# Designing an antibody Fv against a Megasphaera DUF1653 protein

The target, a DUF1653 domain-containing protein from Megasphaera: MKHYNEYVDQRGWRYQAISMIGGEPYAICYQKKPGGGWHRMKQLMVRTTLAEAQQDLDEYAANKGWTGID

The starting antibody Fv: VH: EVQLLESGGGLVQPGGSLRLSCAASGFTIIDYLMSWVRQAPGKGLEWVSSIIGINAFTYYADSVKGRFTISRDNSKNTLYLQMNSLRAEDTAVYYCARFEDDYDDDGDEEDVWGQGTTVTVSS VL: QAVLTQPASLSASPGASASLTCTLRSGISVGFITIYWYQQKPGSPPQYLLRYFSDSFKQQGSGVPSRFSGSKDASANAGILLISGLQSEDEADYYCMILYKNRAVFGGGTKLTVL

Folding the sequences together gives this model.
Amino acid sequence: MKHYNEYVDQRGWRYQAISMIGGEPYAICYQKKPGGGWHRMKQLMVRTTLAEAQQDLDEYAANKGWTGID
Amino acid sequence: EVQLLESGGGLVQPGGSLRLSCAASGFTIIDYLMSWVRQAPGKGLEWVSSIIGINAFTYYADSVKGRFTISRDNSKNTLYLQMNSLRAEDTAVYYCARFEDDYDDDGDEEDVWGQGTTVTVSS
Amino acid sequence: QAVLTQPASLSASPGASASLTCTLRSGISVGFITIYWYQQKPGSPPQYLLRYFSDSFKQQGSGVPSRFSGSKDASANAGILLISGLQSEDEADYYCMILYKNRAVFGGGTKLTVL
């Protein structure tokens, strides 16, 4: 299955797994506009590894049909 | 006082056309996932079509694809369903709906349904 | 295979609880999708009850009594609508729905009979 660093929803919002303090832990966050602030996507749990956070985001994005961005 | 009001239903012969309208008030339809859902007499709910986003991405149930066209007029805050090549099985109450997703921190808003407009396709 | 499966009917006594299930097909994990619930009485449009993703991310429709609640059973891959303290007015059809790959997918509905 193809992995993406970022997803974009139909509104143009961007979603990424982001390090909360320059390392662990990792949260899924979204940005409503380019250059805007990042908000935590609270539906998905904070993870200790980037791989776990990315896997959660990949599964959620697949259910929603979001567009993957390399 | 969010409201959706459907109109344009009626009696039409097989092969005919109708255009349904859904006037929205209390919110701006361009910002939301707007959908048509139908219910044939005595049957369950069946999703028909949706439109979302500033680029107007559209999606259709297989049963209506190629015959129905969803659109909106953002200046009138109105959703449309153009129904062509109508068949008896398209007979249903047609509802306009706004479905809310829970991935937005600001999304405390609830789903909204209209009262429905009836389409009858018979000879 | 249907995307969402609901039992066709369910009966329960006044004052009891009813647990209405909405089972997702294999390949869609209930843990990563919001389950929406609607009530419909004869001759009326569907009415939004609630949506449930998790205890931290859920929403109750305005005017919907707190005796209606959502949950999930991960082992059964199902969303659950719990109605406690059943009243005769709760007799209705209940639909679940998911927003899946830009489509609204409905279950077949459960007819709840009280008494």

The site combined a target helix bearing D56, E59, Y60, N63 and K64 with loop residues such as Q10, R11 and Q43 and the strand aromatics W13, Y15 and Y30. The heavy chain (HC) met Q10 through CDR-H2 and reached the aromatics through an acidic CDR-H3. The light chain (LC) lay against the helix and the Q43 loop.

Binder residues carry HC or LC, and unprefixed residues belong to the target. Numbering is sequential along each chain and follows no antibody scheme. All structures and binding effects came from computation, not experiment. Each trial modified the working design, the best one up to that point.

## Trial 1: HC I54S + LC S56Y

HC I54S + LC S56Y left predicted affinity about the same. Neither position, in CDR-H2 and CDR-L2 respectively, held a steady target contact before or after, which probably explains the indifference. The starting Fv remained the working design.

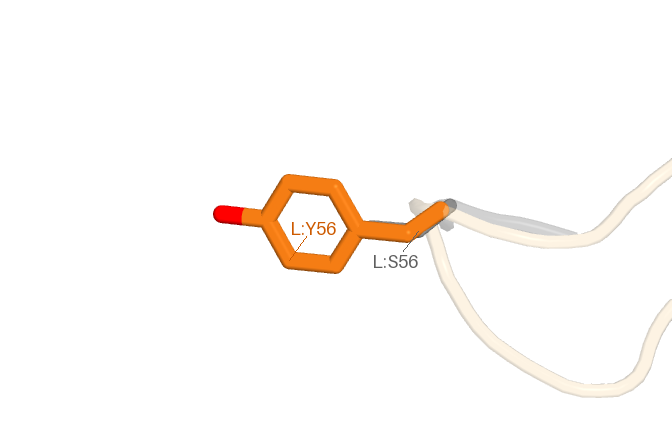
LC S56Y, with the old side chain in gray and the new in orange; target residues, blue in the close-ups, are too distant to appear here. Throughout, dashed lines are the polar contacts of just the one model drawn; the discussion ignores those that don't recur across predictions.

## Trial 2: HC I29V + HC D101E

HC I29V + HC D101E made little difference in silico and was not kept. In CDR-H3, the longer glutamate preserved the negative charge and the salt bridge to K64, although HC Y103 stopped resting against R11. HC position 29, in CDR-H1, had no stable contact in either form.

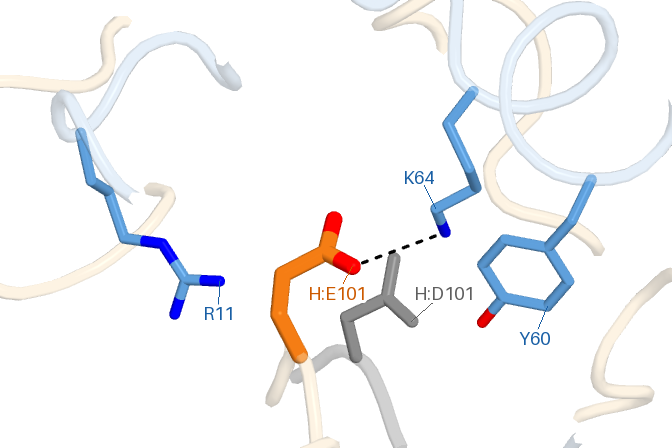
HC D101E beside target R11, Y60 and K64.

## Trial 3: LC F53Q + LC F57N

LC F53Q + LC F57N was predicted to diminish binding sharply and was discarded. In CDR-L2, LC F53 had lain against Q43 and Y60, and LC F57 against K42 and Q43. The variant could not be placed reliably, so its contacts were unknown. Small polar amides plausibly failed to replace the broad packing surface of the rings.

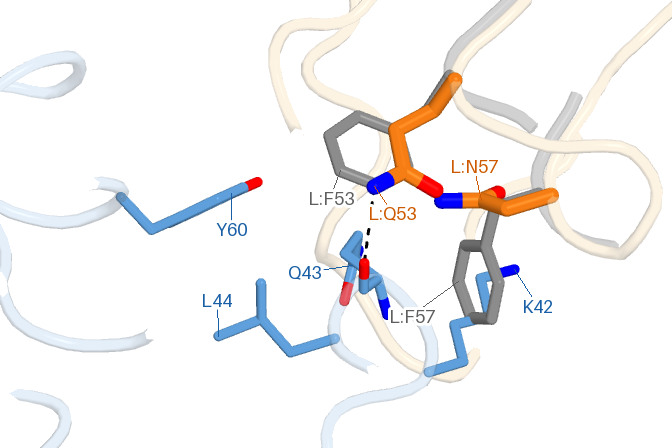
LC F53Q + LC F57N with target K42, Q43, L44 and Y60.

## Trial 4: LC S29F + LC Y100H

Predicted affinity fell with LC S29F + LC Y100H, and the working design stood. LC S29 in CDR-L1 had only grazed E59 and N63, while LC Y100 in CDR-L3 had leaned on N63. No dependable model of the new complex emerged. Added bulk near the helix or histidine's smaller, more polar ring could have been responsible.

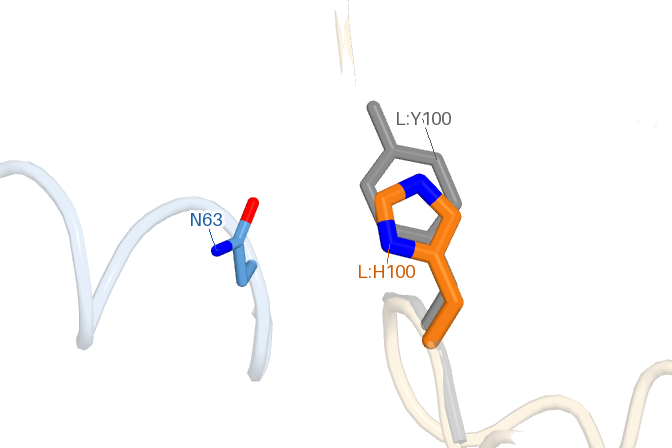
LC Y100H next to target N63.

## Trial 5: LC I28R + LC Y100T

LC I28R + LC Y100T underperformed in silico and was dropped. Arginine turned a glancing CDR-L1 contact with N63 into packing and a hydrogen bond. Threonine, however, hardly reached N63, and LC K101 lost its hydrogen bond to the A62 backbone. The gain apparently did not repay the losses in CDR-L3.

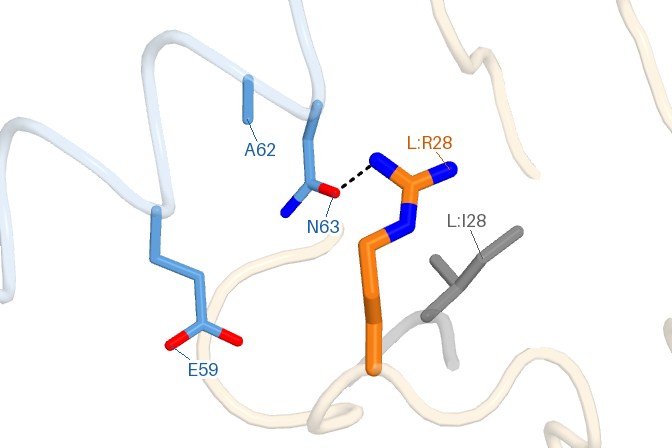
LC I28R near target E59, A62 and N63.

## Trial 6: HC D101Q + HC Y103H

With HC D101Q + HC Y103H, predicted binding held roughly level, and neither was adopted. Neutral glutamine gave up the K64 salt bridge and merely brushed R11. HC Y103 had hydrogen-bonded to R11 and nestled among R11, Y15, Y60 and W66. Histidine traded Y60 for W13 and added hydrogen bonds to D9 and Y15, perhaps offsetting the missing charge pair.

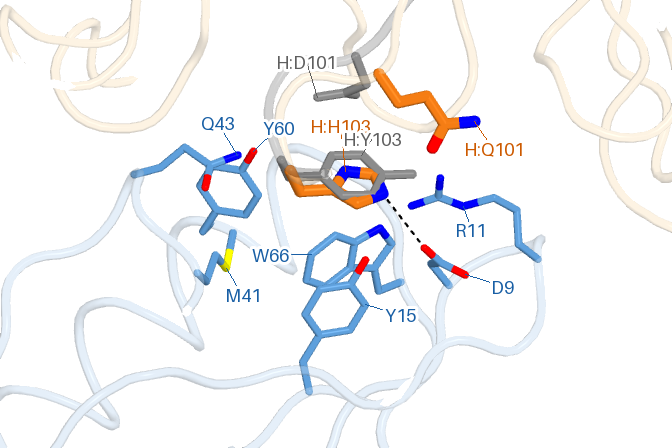
HC D101Q + HC Y103H among target D9, R11, Y15, Y60 and W66.

## Trial 7: LC F57E + LC N102S

The LC F57E + LC N102S variant was predicted to bind worse and was set aside. It removed the ring lying against K42 and Q43, along with the CDR-L3 amide that hydrogen-bonded to Q10. Glutamate might seem a natural partner for K42, but the modelled arrangement was too uncertain to show any pairing.

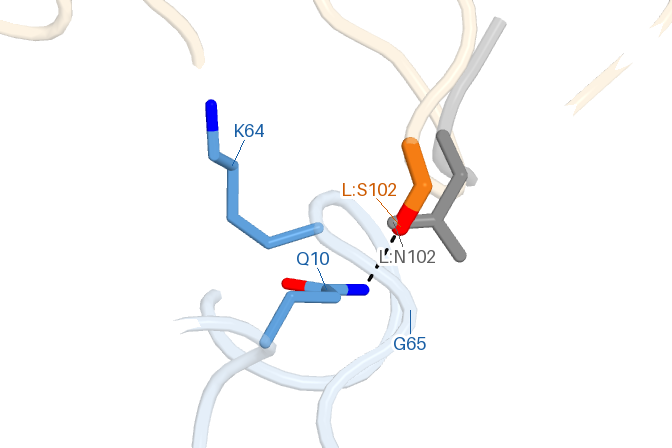
LC N102S with target Q10, K64 and G65.

## Trial 8: HC Y103L + LC I33L

HC Y103L + LC I33L performed much like the working design in silico and did not replace it. HC L103 retained only Y60 among the tyrosine's partners and gained a backbone hydrogen bond to Q43. In CDR-L1, leucine met N63 as its isomer had. Together with trial 6, this suggested that HC Y103 was replaceable despite its extensive contacts.

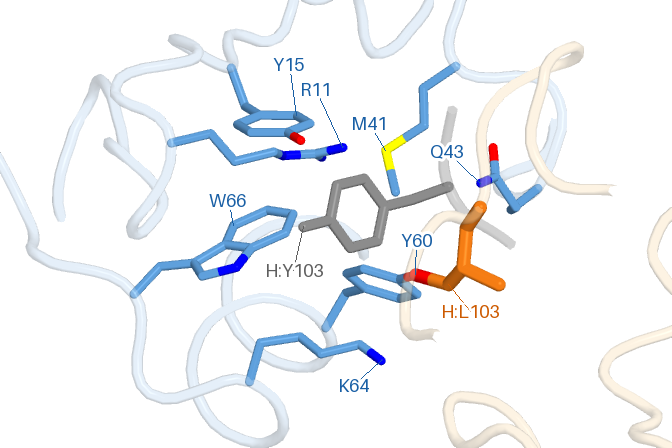
HC Y103L amid target R11, Y15, Q43, Y60 and W66.

## Trial 9: HC D105E + LC Y100F

Predicted affinity scarcely moved with HC D105E + LC Y100F, so the working design was unchanged. HC E105 exchanged a backbone hydrogen bond to Y30 and contact with K42 for a hydrogen bond to H39. LC F100 still sat against N63, suggesting that the ring mattered more than tyrosine's hydroxyl.

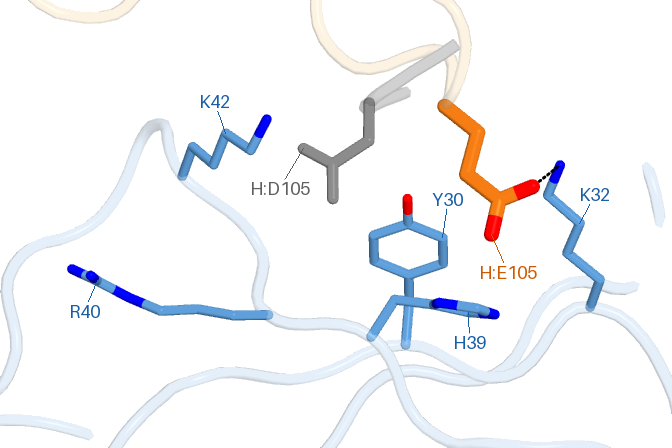
HC D105E alongside target Y30, K32, H39 and K42.

## Trial 10: HC I52F + HC D104G

HC I52F + HC D104G was predicted to boost binding. In CDR-H2, the larger phenylalanine covered R11 as well as Q10, and nearby HC Y59 gained a hydrogen bond to Q10. Glycine surrendered aspartate's W13 contact and K32 salt bridge but formed a backbone hydrogen bond to Q43. Broader packing, a more flexible CDR-H3 or both may have helped. The pair entered the working design.

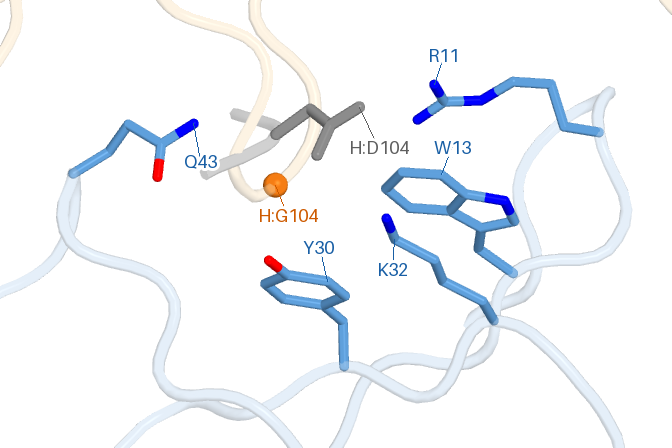
HC D104G with target R11, W13, Y30, K32 and Q43.

## Trial 11: HC D105E + HC D111N

HC D105E + HC D111N had no clear effect on predicted binding and was not retained. HC E105 lost the backbone hydrogen bond to Y30 and found no lasting partner, while HC position 111, also in CDR-H3, remained unengaged. A new hydrogen bond between the backbones of HC I54 and target Q10 may have compensated.

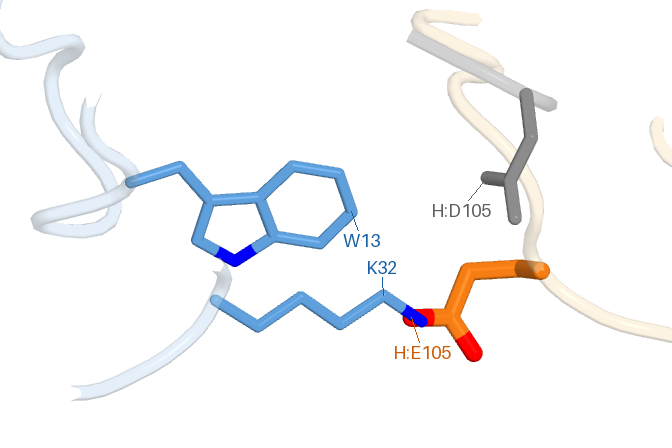
HC D105E near target W13 and K32, with the old binder superimposed on the new pose.

## Trial 12: HC Y59F + LC F53Y

HC Y59F + LC F53Y lowered predicted affinity, leaving the working design as it was. Removing the CDR-H2 hydroxyl ended the hydrogen bond to Q10. Adding one in CDR-L2 preserved contact with Q43 and Y60 and supplied a hydrogen bond to the Q43 backbone. The exchange may have been unequal because a newly buried hydroxyl must first shed its water.

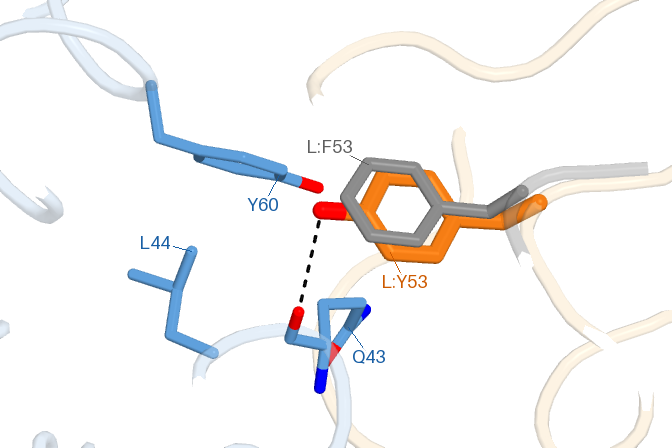
LC F53Y beside target Q43, L44 and Y60.

## Trial 13: LC F53L + LC Y100V

LC F53L + LC Y100V was predicted to bind worse and was rejected. Leucine reached Q43 but not Y60, and valine only skimmed N63. Hydrogen bonds from HC Y59 to Q10, HC D105 to Y30 and LC F32 to N63 disappeared. HC Y103 picked up D9, and HC D105 gained W13 and a salt bridge to R11, but these apparently could not make up for the smaller side chains.

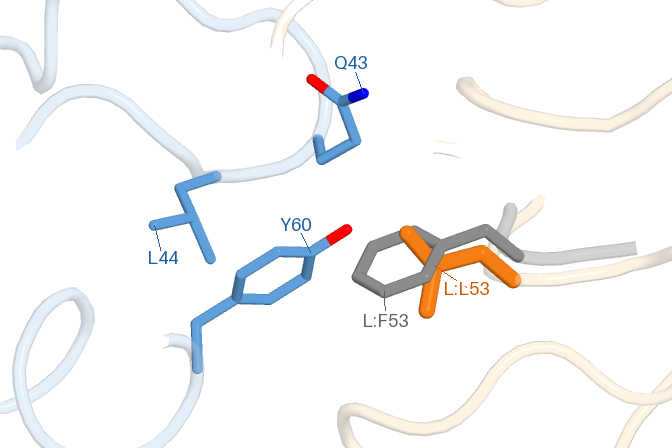
LC F53L with target Q43, L44 and Y60.

## Trial 14: HC F52Q + LC F53V

After HC F52Q + LC F53V, predicted affinity fell steeply, and both were discarded. The HC ring had covered Q10 and R11, and the LC ring Q43 and Y60. No trustworthy placement was found for the variant, but removing aromatic surface from both chains may have loosened separate parts of the interface at once.

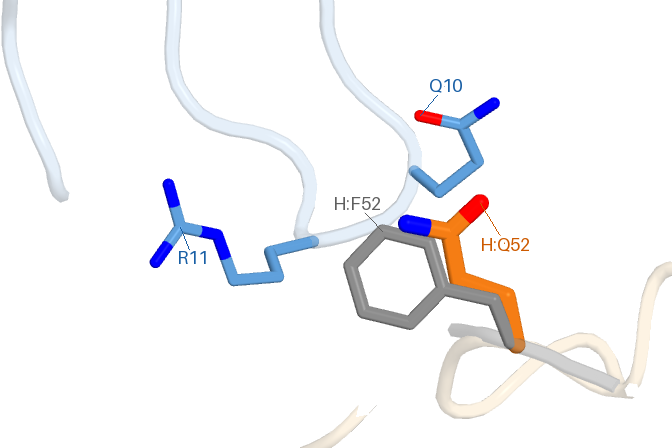
HC F52Q near target Q10 and R11, with the variant superimposed on the earlier design's pose.

## Trial 15: HC Y103D + LC G31R

HC Y103D + LC G31R outperformed the working design in silico and was carried forward. The tyrosine had by then rested only on R11 and W66. Aspartate formed a salt bridge with K64, a hydrogen bond to Y60 and a backbone hydrogen bond to R11, fitting against Y60, K64 and W66. In CDR-L1, where glycine had no steady contact, arginine paired with D56, though close to the similarly charged R47.

Elsewhere, LC F32 gained Y60, HC D105 gained W13, and the backbone hydrogen bond to Y30 passed from HC D105 to HC G104. Better charge matching along the helix was a plausible explanation, although neither substitution was tested alone.

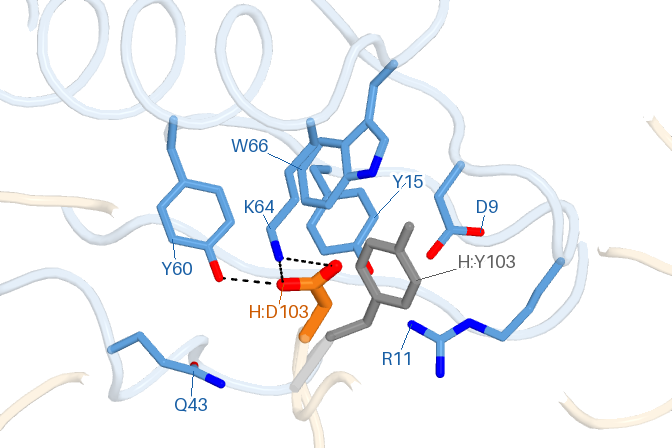
HC Y103D among target R11, Y15, Y60, K64 and W66.

## Trial 16: HC D102F + LC F57T

Predicted affinity rose with HC D102F + LC F57T, and both joined the working design. HC F102 kept the backbone hydrogen bond to Q43, added one to Y60 and settled against Q43. The smaller LC T57 held Q43 but released K42, so the chains may have shared this surface more comfortably.

CDR-H3 also readjusted. HC D105 came against Y30 and HC D106 formed a salt bridge with R11. Meanwhile, HC D103 lost its R11 bond and Y60 packing, and HC G104 its Y30 bond.

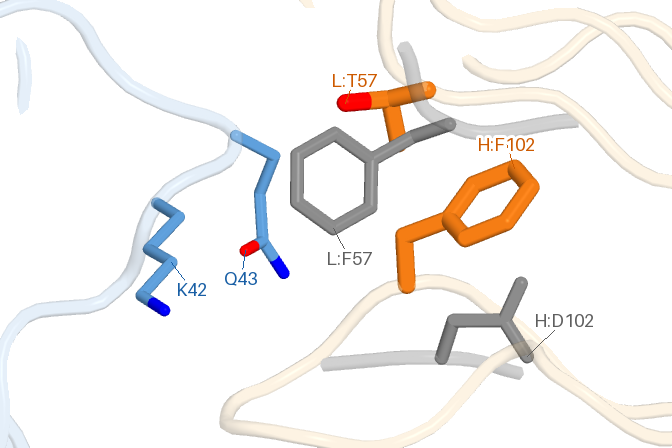
HC D102F + LC F57T beside target K42 and Q43.

## Trial 17: HC G104V + LC T57S

HC G104V + LC T57S was predicted to bind far worse and was not kept. Valine contacted Y15, Y30 and M41 but lacked glycine's backbone hydrogen bond to Q43. HC F102 shifted to R11, losing its hold on Q43 and Y60, while HC D103 bonded to Q43 and HC D105 touched W13. Serine stayed against Q43 and added a hydrogen bond. The likelier cause was therefore branched valine reshaping CDR-H3, though the paired change left this unproven.

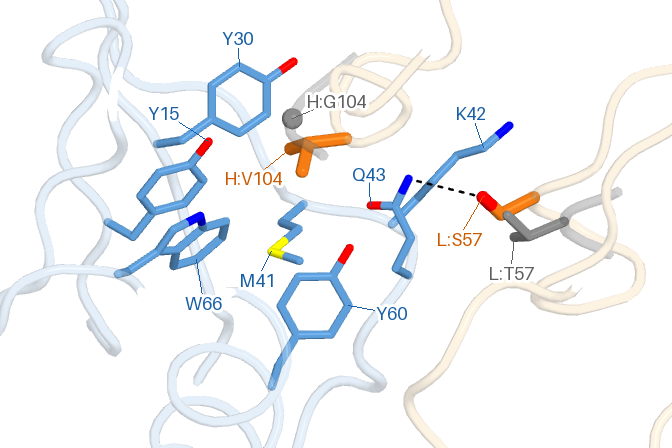
HC G104V + LC T57S with target Y15, Y30, M41, Q43 and Y60.

## The resulting design

The best design came from trial 16 and was predicted to bind far better than the starting Fv. It carried HC I52F + HC D102F + HC Y103D + HC D104G + LC G31R + LC F57T, and its interface was modelled with confidence.

Its sequence: VH: EVQLLESGGGLVQPGGSLRLSCAASGFTIIDYLMSWVRQAPGKGLEWVSSIFGINAFTYYADSVKGRFTISRDNSKNTLYLQMNSLRAEDTAVYYCARFEDFDGDDGDEEDVWGQGTTVTVSS VL: QAVLTQPASLSASPGASASLTCTLRSGISVRFITIYWYQQKPGSPPQYLLRYFSDSTKQQGSGVPSRFSGSKDASANAGILLISGLQSEDEADYYCMILYKNRAVFGGGTKLTVL

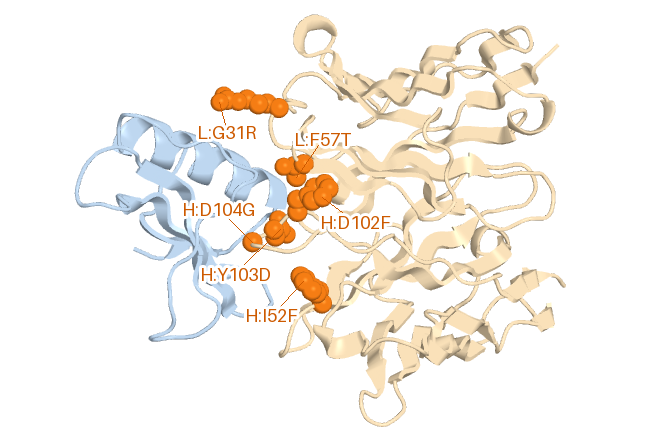
The whole final complex, with the target in pale blue, the binder in pale orange and the side chains that differ from the start as orange spheres.

## What this target wants from a binder

Along the helix, the predictions favored complementary charges: acids at HC D101 and HC D103 for K64, and a base at LC R31 for D56. They also favored close packing around N63, supplied by LC I33 and LC Y100, with backbone hydrogen bonds from LC F32 and LC K101. Phenylalanine was tolerated at LC position 100, whereas variants with histidine, threonine or valine underperformed.

Around Q43 and Y60, the preferred arrangement used aromatic LC F53 and HC F102, with flexible HC G104 offering its backbone. LC position 57 could be threonine, at least alongside HC F102. At Q10 and R11, the predictions favored the rings of HC F52 and HC F57, hydrogen-bonding side chains at HC Y59 and LC N102, and acidic HC D106. Neighboring HC D105 paired with K32.

Because substitutions always came in pairs, these individual preferences remain inferences. The clearest warning was against replacing LC F53, since every variant that did so had lower predicted affinity. The predictions also discouraged removing the HC Y59 hydroxyl, shrinking the ring at LC position 100, or putting a branched side chain at HC position 104.